# Reading the interface between a minibinder and GpJ

The starting design was an 87-residue minibinder set against baseplate assembly protein GpJ, from Pseudomonadota.

Target sequence: MVENALNSENVRPVADRLTVRSAEIIPYRVEATIFLYPGPEAEPVMAAAKASLQKYIASQTRLGRDIRRSAIFAALHVEGVQRVELASPLADVVLNKTQAASCTQWSVTNGGTDE

Starting binder sequence: GKLTAYNNGGSNHYYEFLFLDPETGRALLAELYSDIPEDESEELRTFEVEAEIDGREHEFTIEATSLSELMEKLTAKLNEIAAELDQ

Structure prediction before any mutation:
């Protein structure tokens, strides 16, 4: 369970090492238009889509976490959404271990209703 | 701005943390090799830290008895350094 200071502290792992280095930030933007099915209120649908997108953006703020257009489509396609048009990003943002994506701006526009 | 730490993953006795400040765009990768307990404390450990920030080298030490305490102190120290560099 617990080892006392008299024994364990005198034999420390050689690998007790902590280093910090600058990482590269790759900026991206999300520009989307969503089209809604006809219905009584657009505001709850728009709010849900925006909240879902924000969760995705937050979840991808990690080193090596790609930004995928397909995942953005999936995030925005909440109940009540007929279709999504994604103007940005134009391509997936693919990252290596030393890179992190940062969303500098996002917008989700109501494109109107469509059958 | 303020650097906030995110656990980026790891393996046995190895941790990666991303420190990110969305206001300044500063990002730092911290790599830790240690068997320090996450929350239970058995012994005081001293970590000699080598940090490169904005092309500048910094060396300092942190004393902690747990990973939680280590990360709290590291976060505070990195924010202190970043604030000095931004002046």
């Amino acid at each position: 369970m617990v080892e006392n200071a008299l024994n364990s502290e005198n034999v420390r792992p050689v690998a007790d090492r902590l280093t910090v280095r600058s990482a590269e930030i790759i900026p991206y933007r999300v520009e989307a238009t969503i089209f809604l099915y006809p219905g009584p209120e657009a505001e709850p649908v728009m709010a849900a889509a925006k909240a879902s997108l924000q969760k995705y953006i937050a979840s991808q703020t990690r080193l090596g976490r790609d930004i995928r257009r397909s995942a953005i489509f999936a995030a925005l396609h909440v109940e009540g959404v007929q279709r999504v048009e994604l103007a940005s990003p134009l391509a997936d943002v693919v990252l290596n271990k030393t890179q992190a994506a940062s969303c500098t701006q996002w917008s989700v526009t109501n494109g109107g209703t469509d059958e | 701005g303020k650097l906030t730490a995110y656990n980026n993953g790891g393996s046995n006795h190895y941790y990666e943390f991303l420190f990110l400040d969305p206001e300044t765009g500063r990002a730092l990768l911290a790599e830790l090799y240690s068997d320090i307990p996450e929350d239970e404390s058995e012994e005081l450990r001293t970590f000699e830290v080598e940090a490169e920030i904005d092309g500048r080298e910094h060396e300092f030490t942190i004393e902690a008895t747990s990973l939680s305490e280590l990360m709290e102190k590291l976060t505070a120290k990195l924010n202190e350094i970043a604030a000095e560099l931004d002046q």

Binder strands 3 and 4 flanked the target strand running from Asp16 to Ser22 and paired with it through backbone hydrogen bonds. Their side chains, with those of helix 1, enclosed target Leu18 and Val20. Binder strands 1 and 2 reached target Ile25, Arg62, Leu63 and Lys97.

All structures were modeled, so every effect on binding is a prediction rather than a measurement. Each design was made from, and compared with, the best one so far, called the template.

## The rim of the interface

Tyr14→Lys against the template was a predicted tie. On binder strand 2, the tyrosine had made no steady target contact. The lysine put a positive charge near target Lys97, but any repulsion apparently mattered little, and the template was kept.

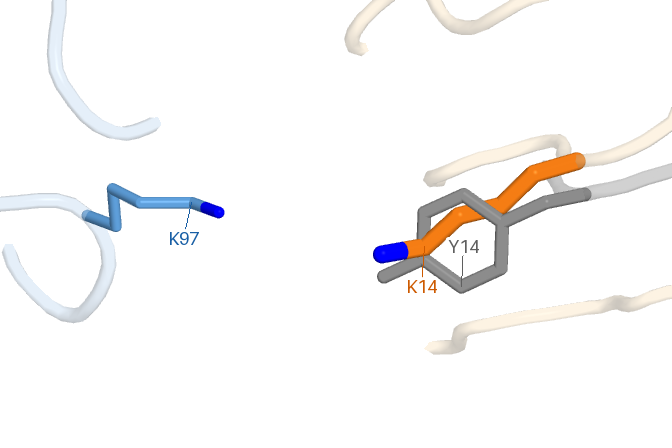
Binder Tyr14→Lys near target Lys97, with the old side chain gray, the new one orange and the target residue blue. Here and below, any dashes link polar atoms that lie close in one sampled model; the text goes by what most predictions agree on, which may be fewer bonds.

With Glu43→His, the modeled complex held together about as well as before. The glutamate, in a binder loop, had only grazed target Ser8, and histidine found no lasting partner. A backbone hydrogen bond from binder Asp54 to target Ser22 disappeared without evident cost. Glu43 stayed.

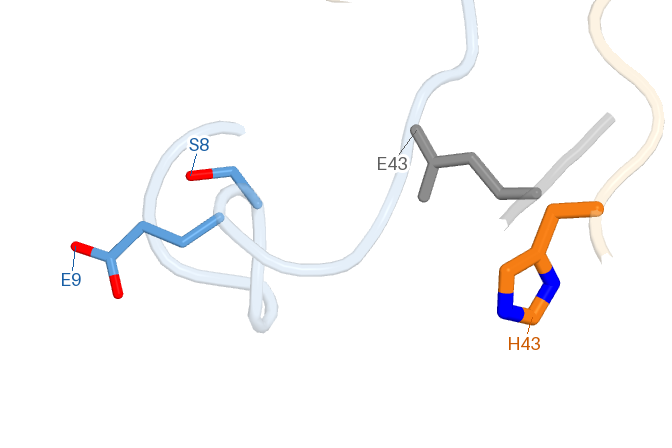
Binder Glu43→His with target Ser8 and Glu9.

## Strands 2 and 3 and their neighbors

Predicted binding improved after Leu29→Met, and this design became the template. Like leucine, the methionine on strand 3 paired its backbone with target Arg21 and rested against target Leu63. The gains came on binder strand 1, where Tyr6 now met target Thr61 and Arg62, and Asn8 also met that arginine, although the Asp54 bond was again lost. The flexible, unbranched methionine may have let the binder settle against this target loop.

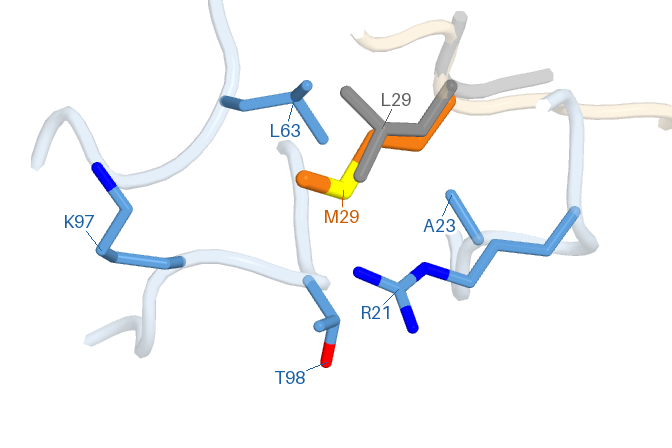
Binder Leu29→Met among target Arg21, Ala23, Leu63, Lys97 and Thr98.

The computed affinity of Asn7→Thr/Ala30→Leu/Phe47→Ile was lower than the template's. Binder Leu30 pressed against target Leu18 and Val20, which alanine had hardly reached, and binder Ile47 also touched that leucine. However, binder position 7 lost its backbone hydrogen bond to target Arg62, and Tyr6 left the same target loop. Extra central packing perhaps came at the loop's expense, though no single substitution could be blamed.

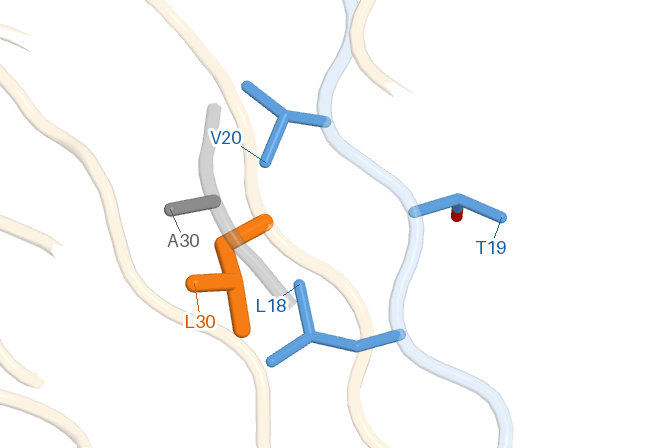
Binder Ala30→Leu beside target Leu18, Thr19 and Val20.

The verdict on Leu20→Tyr was better predicted binding, so it was carried forward. The tyrosine on strand 2 kept leucine's contact with target Ile25 and extended to target Ser102, adding packing and a hydrogen bond. That longer reach seemingly outweighed a lost contact between binder Leu18 and target Arg62.

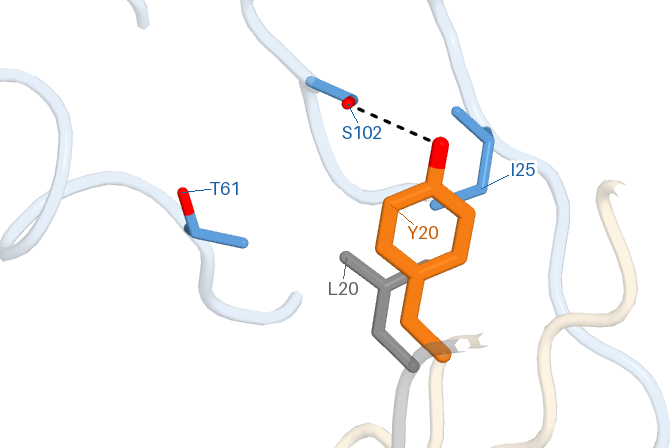
Binder Leu20→Tyr with target Ile25, Thr61 and Ser102.

## Around target Asp16 and Arg17

In silico, the affinity of Tyr33→Glu/Met71→Arg was on par with the template, which stayed in place. On strand 3, Tyr33 had paired its backbone with target Arg17, whereas glutamate only brushed target Asp16 and Arg17. Binder Asp35 no longer sat near the like charge of target Asp16, possibly offsetting that loss. Position 71, on the binder helix, had no steady target contact in either form.

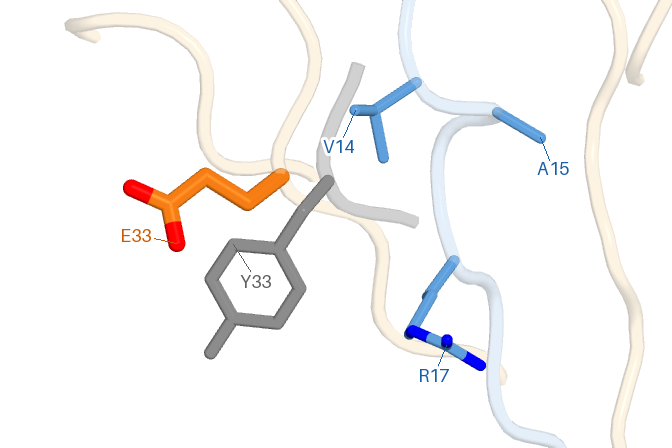
Binder Tyr33→Glu near target Val14, Ala15 and Arg17.

Between Lys2→Gln/Tyr33→Glu and the template, the predicted advantage went to the variant, and both substitutions were kept. Binder Glu33 again gave up the backbone pairing, and neither residue at binder loop position 2 held any target contact. The contacts did not explain the gain, or why Glu33 fared differently with a different companion.

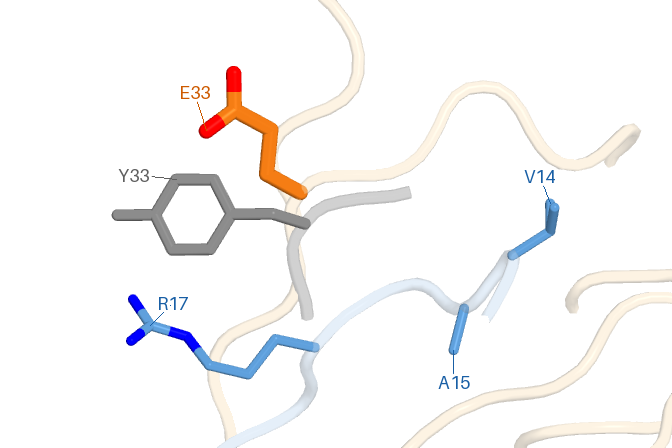
Target Val14, Ala15 and Arg17 around binder Tyr33→Glu.

Owing to Phe47→Ile, the modeled complex weakened greatly. On strand 4, isoleucine kept phenylalanine's contact with target Asp16 and added target Leu18, while binder Glu33 paired with target Arg17. Yet binder strand 1 loosened: Tyr6 left target Thr61, and Asn7 and Asn8 lost their hold on target Arg62. Replacing a flat ring with a branched side chain may have shifted the binder's seating in this template.

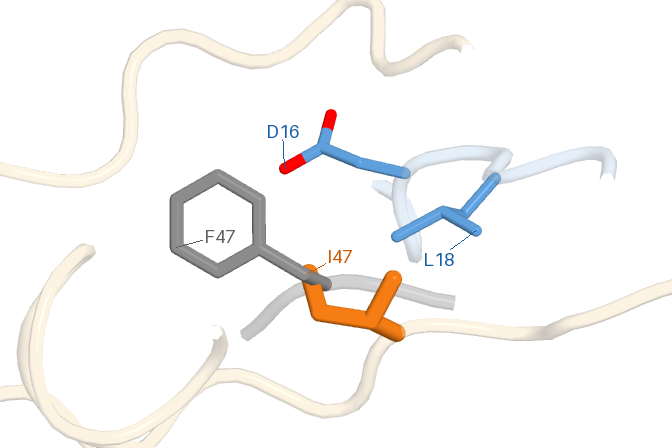
Binder Phe47→Ile with target Asp16 and Leu18.

After Asn7→Asp/Tyr15→Arg/Phe47→Ile, predicted binding improved, making this the new template. Binder Ile47 lay against target Asp16 and Arg17, and binder Glu33 paired with the latter. Binder Asp7 retained the backbone bond to target Arg62, while position 15 stayed out of contact. Some packing was lost, from binder Tyr6, Glu48 and Leu70 to target Arg62, Ala15 and Leu18 respectively.

Since Ile47 alone had fared so poorly, one or both companions changed the result. A negative aspartate near the positive target arginine was a plausible reason, but it was never tested separately.

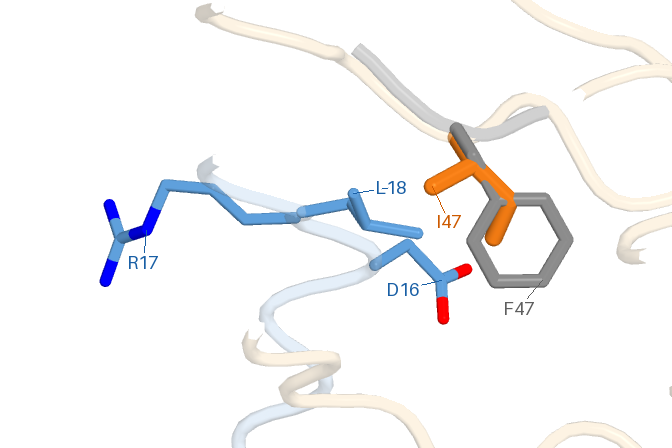
Binder Phe47→Ile with target Asp16, Arg17 and Leu18.

## The paired strands and the patch at target Ile25

The expected affinity of Ala27→Tyr/Leu32→Glu/Glu50→Trp was far below the template's, and the binder could not be placed reliably. Previously, binder Ala27 had fitted against target Ala23 and Ile25, Leu32 had covered target Leu18, and Glu50 had paired with the backbone of target Leu18 and Val20. Crowding by large rings or burial of a charge could each have disrupted the strand pairing.

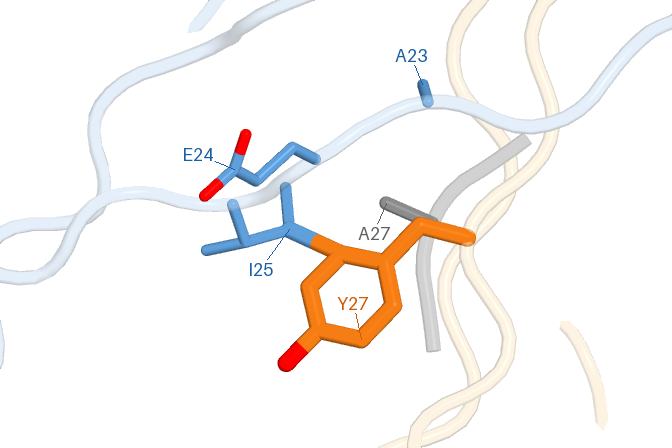
Binder Ala27→Tyr with target Ala23, Glu24 and Ile25.

For Met29→Val, the upshot was much worse predicted binding. Valine kept the backbone bond to target Arg21 and the packing against target Arg21 and Leu63, but it touched target Ala23 instead of Thr98. Together with the earlier gain over leucine, this suggested that the site preferred a long, flexible side chain and that hydrophobicity alone was insufficient.

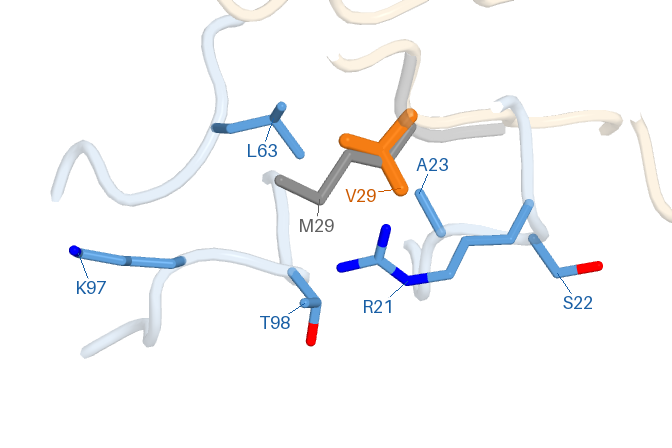
Binder Met29→Val among target Arg21, Ala23, Leu63 and Thr98.

In the calculations, Glu52→Ser/Leu74→Phe roughly matched the template's affinity and was not adopted. Serine on strand 4 preserved the backbone bond to target Val20. On the helix, Phe74 touched target Val20 as well as Leu18, while binder Leu78 lost that valine and binder Ile47 gained that leucine. The packing seemed mostly to have been redistributed.

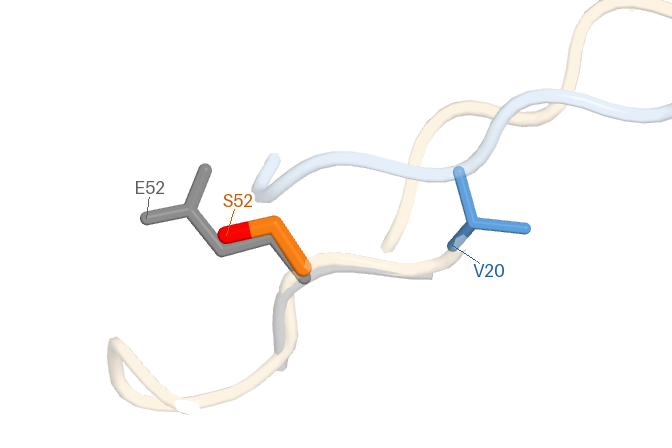
Binder Glu52→Ser beside target Val20.

Tyr20→Phe versus the template was a draw in predicted binding, so tyrosine stayed. Phenylalanine still lay against target Ile25 and Ser102 but lacked the hydroxyl to bond with the serine. The earlier gain over leucine therefore probably came mainly from the aromatic ring.

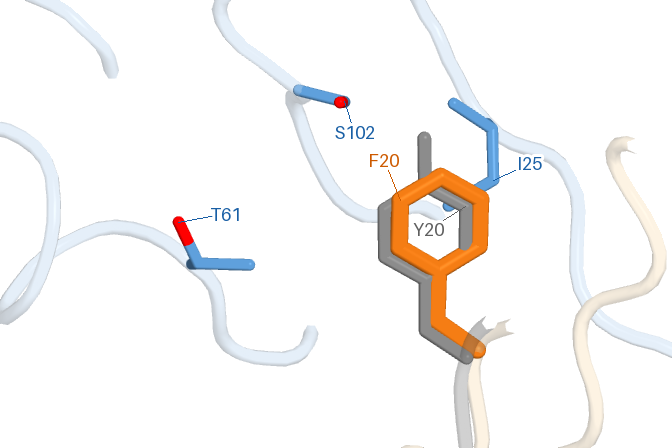
Binder Tyr20→Phe with target Ile25, Thr61 and Ser102.

## The hydrophobic center and its polar borders

With Asn8→Ile/Arg45→Met/Leu78→Asp, the predicted complex became far weaker. Binder Ile8 could not reproduce asparagine's hydrogen bond to the backbone of target Leu63, Met45 lost the salt bridge to target Asp16, and Asp78 abandoned target Val20. Binder Tyr6 and Leu18 also came away from target Thr61. Each substitution removed chemistry suited to its partner, so any of them might have contributed.

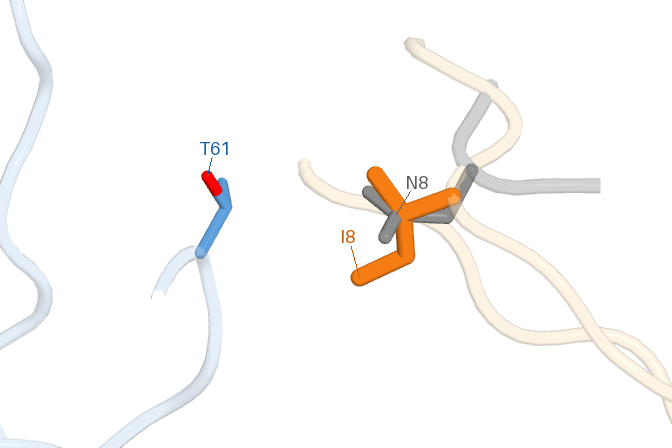
Binder Asn8→Ile near target Thr61, with the old binder laid onto the new pose.

Modeled binding deteriorated sharply after Gly25→Tyr/Leu28→Val/Leu74→Phe, leaving no trustworthy placement of the binder. On strand 3, Gly25 had skimmed target Ile25, and Leu28 had covered target Val20. Because binder Phe74 had been tolerated alongside Ser52, suspicion fell on the other substitutions: glycine permits backbone shapes that tyrosine resists, and valine has less reach than leucine.

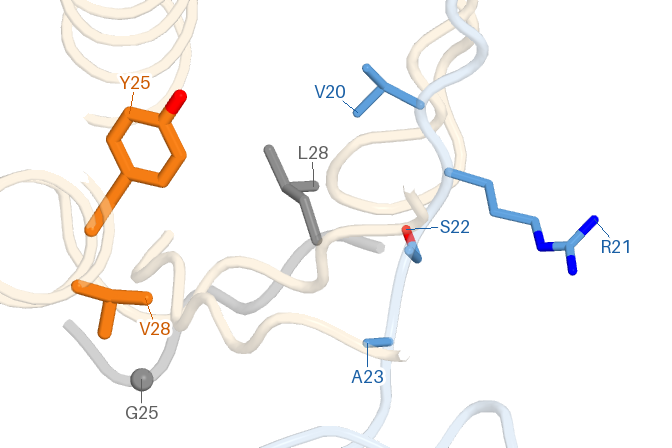
Binder Gly25→Tyr/Leu28→Val near target Val20, Arg21, Ser22 and Ala23, with the variant laid onto the template's pose.

The predicted affinity of Glu33→Arg appeared about the same as the template's, and glutamate was retained. Arginine kept the backbone bonds to target Asp16 and Arg17 but lost the salt bridge to Arg17 and the contact with target Ala15. The bridge from binder Glu31 to target Arg21 also went. These charge pairs apparently contributed little, as is common where water competes for them.

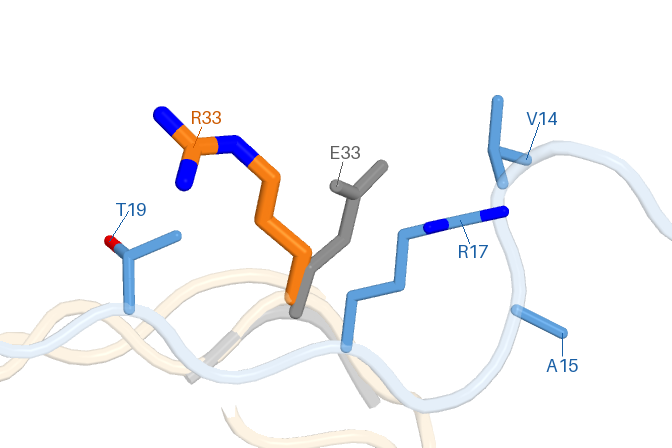
Binder Glu33→Arg with target Val14, Ala15, Arg17 and Thr19.

## The whole interface

The best design carried Lys2→Gln/Asn7→Asp/Tyr15→Arg/Leu20→Tyr/Leu29→Met/Tyr33→Glu/Phe47→Ile. It was predicted to bind far better than the starting design, with a confidently modeled interface.

Its sequence: GQLTAYDNGGSNHYREFLFYDPETGRALMAELESDIPEDESEELRTIEVEAEIDGREHEFTIEATSLSELMEKLTAKLNEIAAELDQ

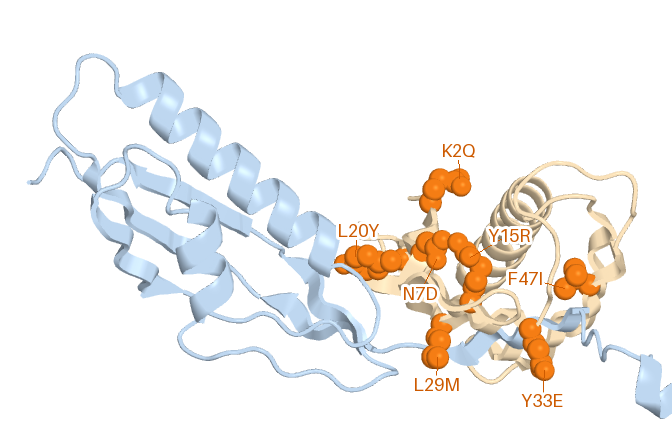
The final complex, with the target pale blue, the binder pale orange and side chains that differ from the start as orange spheres.

The predictions favored a binder that paired with both edges of the target strand and surrounded target Leu18 and Val20 with nonpolar side chains, here at binder positions 28, 32, 49, 51, 74 and 78. The clearest preferences were for a long, flexible methionine at binder position 29 and an aromatic ring at 20. Keeping binder positions 6 to 8 against the target loop from Thr61 to Leu63 also tended to go with better outcomes. Grouped substitutions gave weaker support for a hydrogen-bonding Asn8, a positive Arg45, and small residues at 25 and 27.

Charge changes were tolerated at binder positions 14, 33 and 43. The predictions argued against valine at 29, against Ile47 without its companions Asp7 and Arg15, and, more tentatively, against a bulky ring at 50 or acidic side chains at the hydrophobic positions 32 and 78.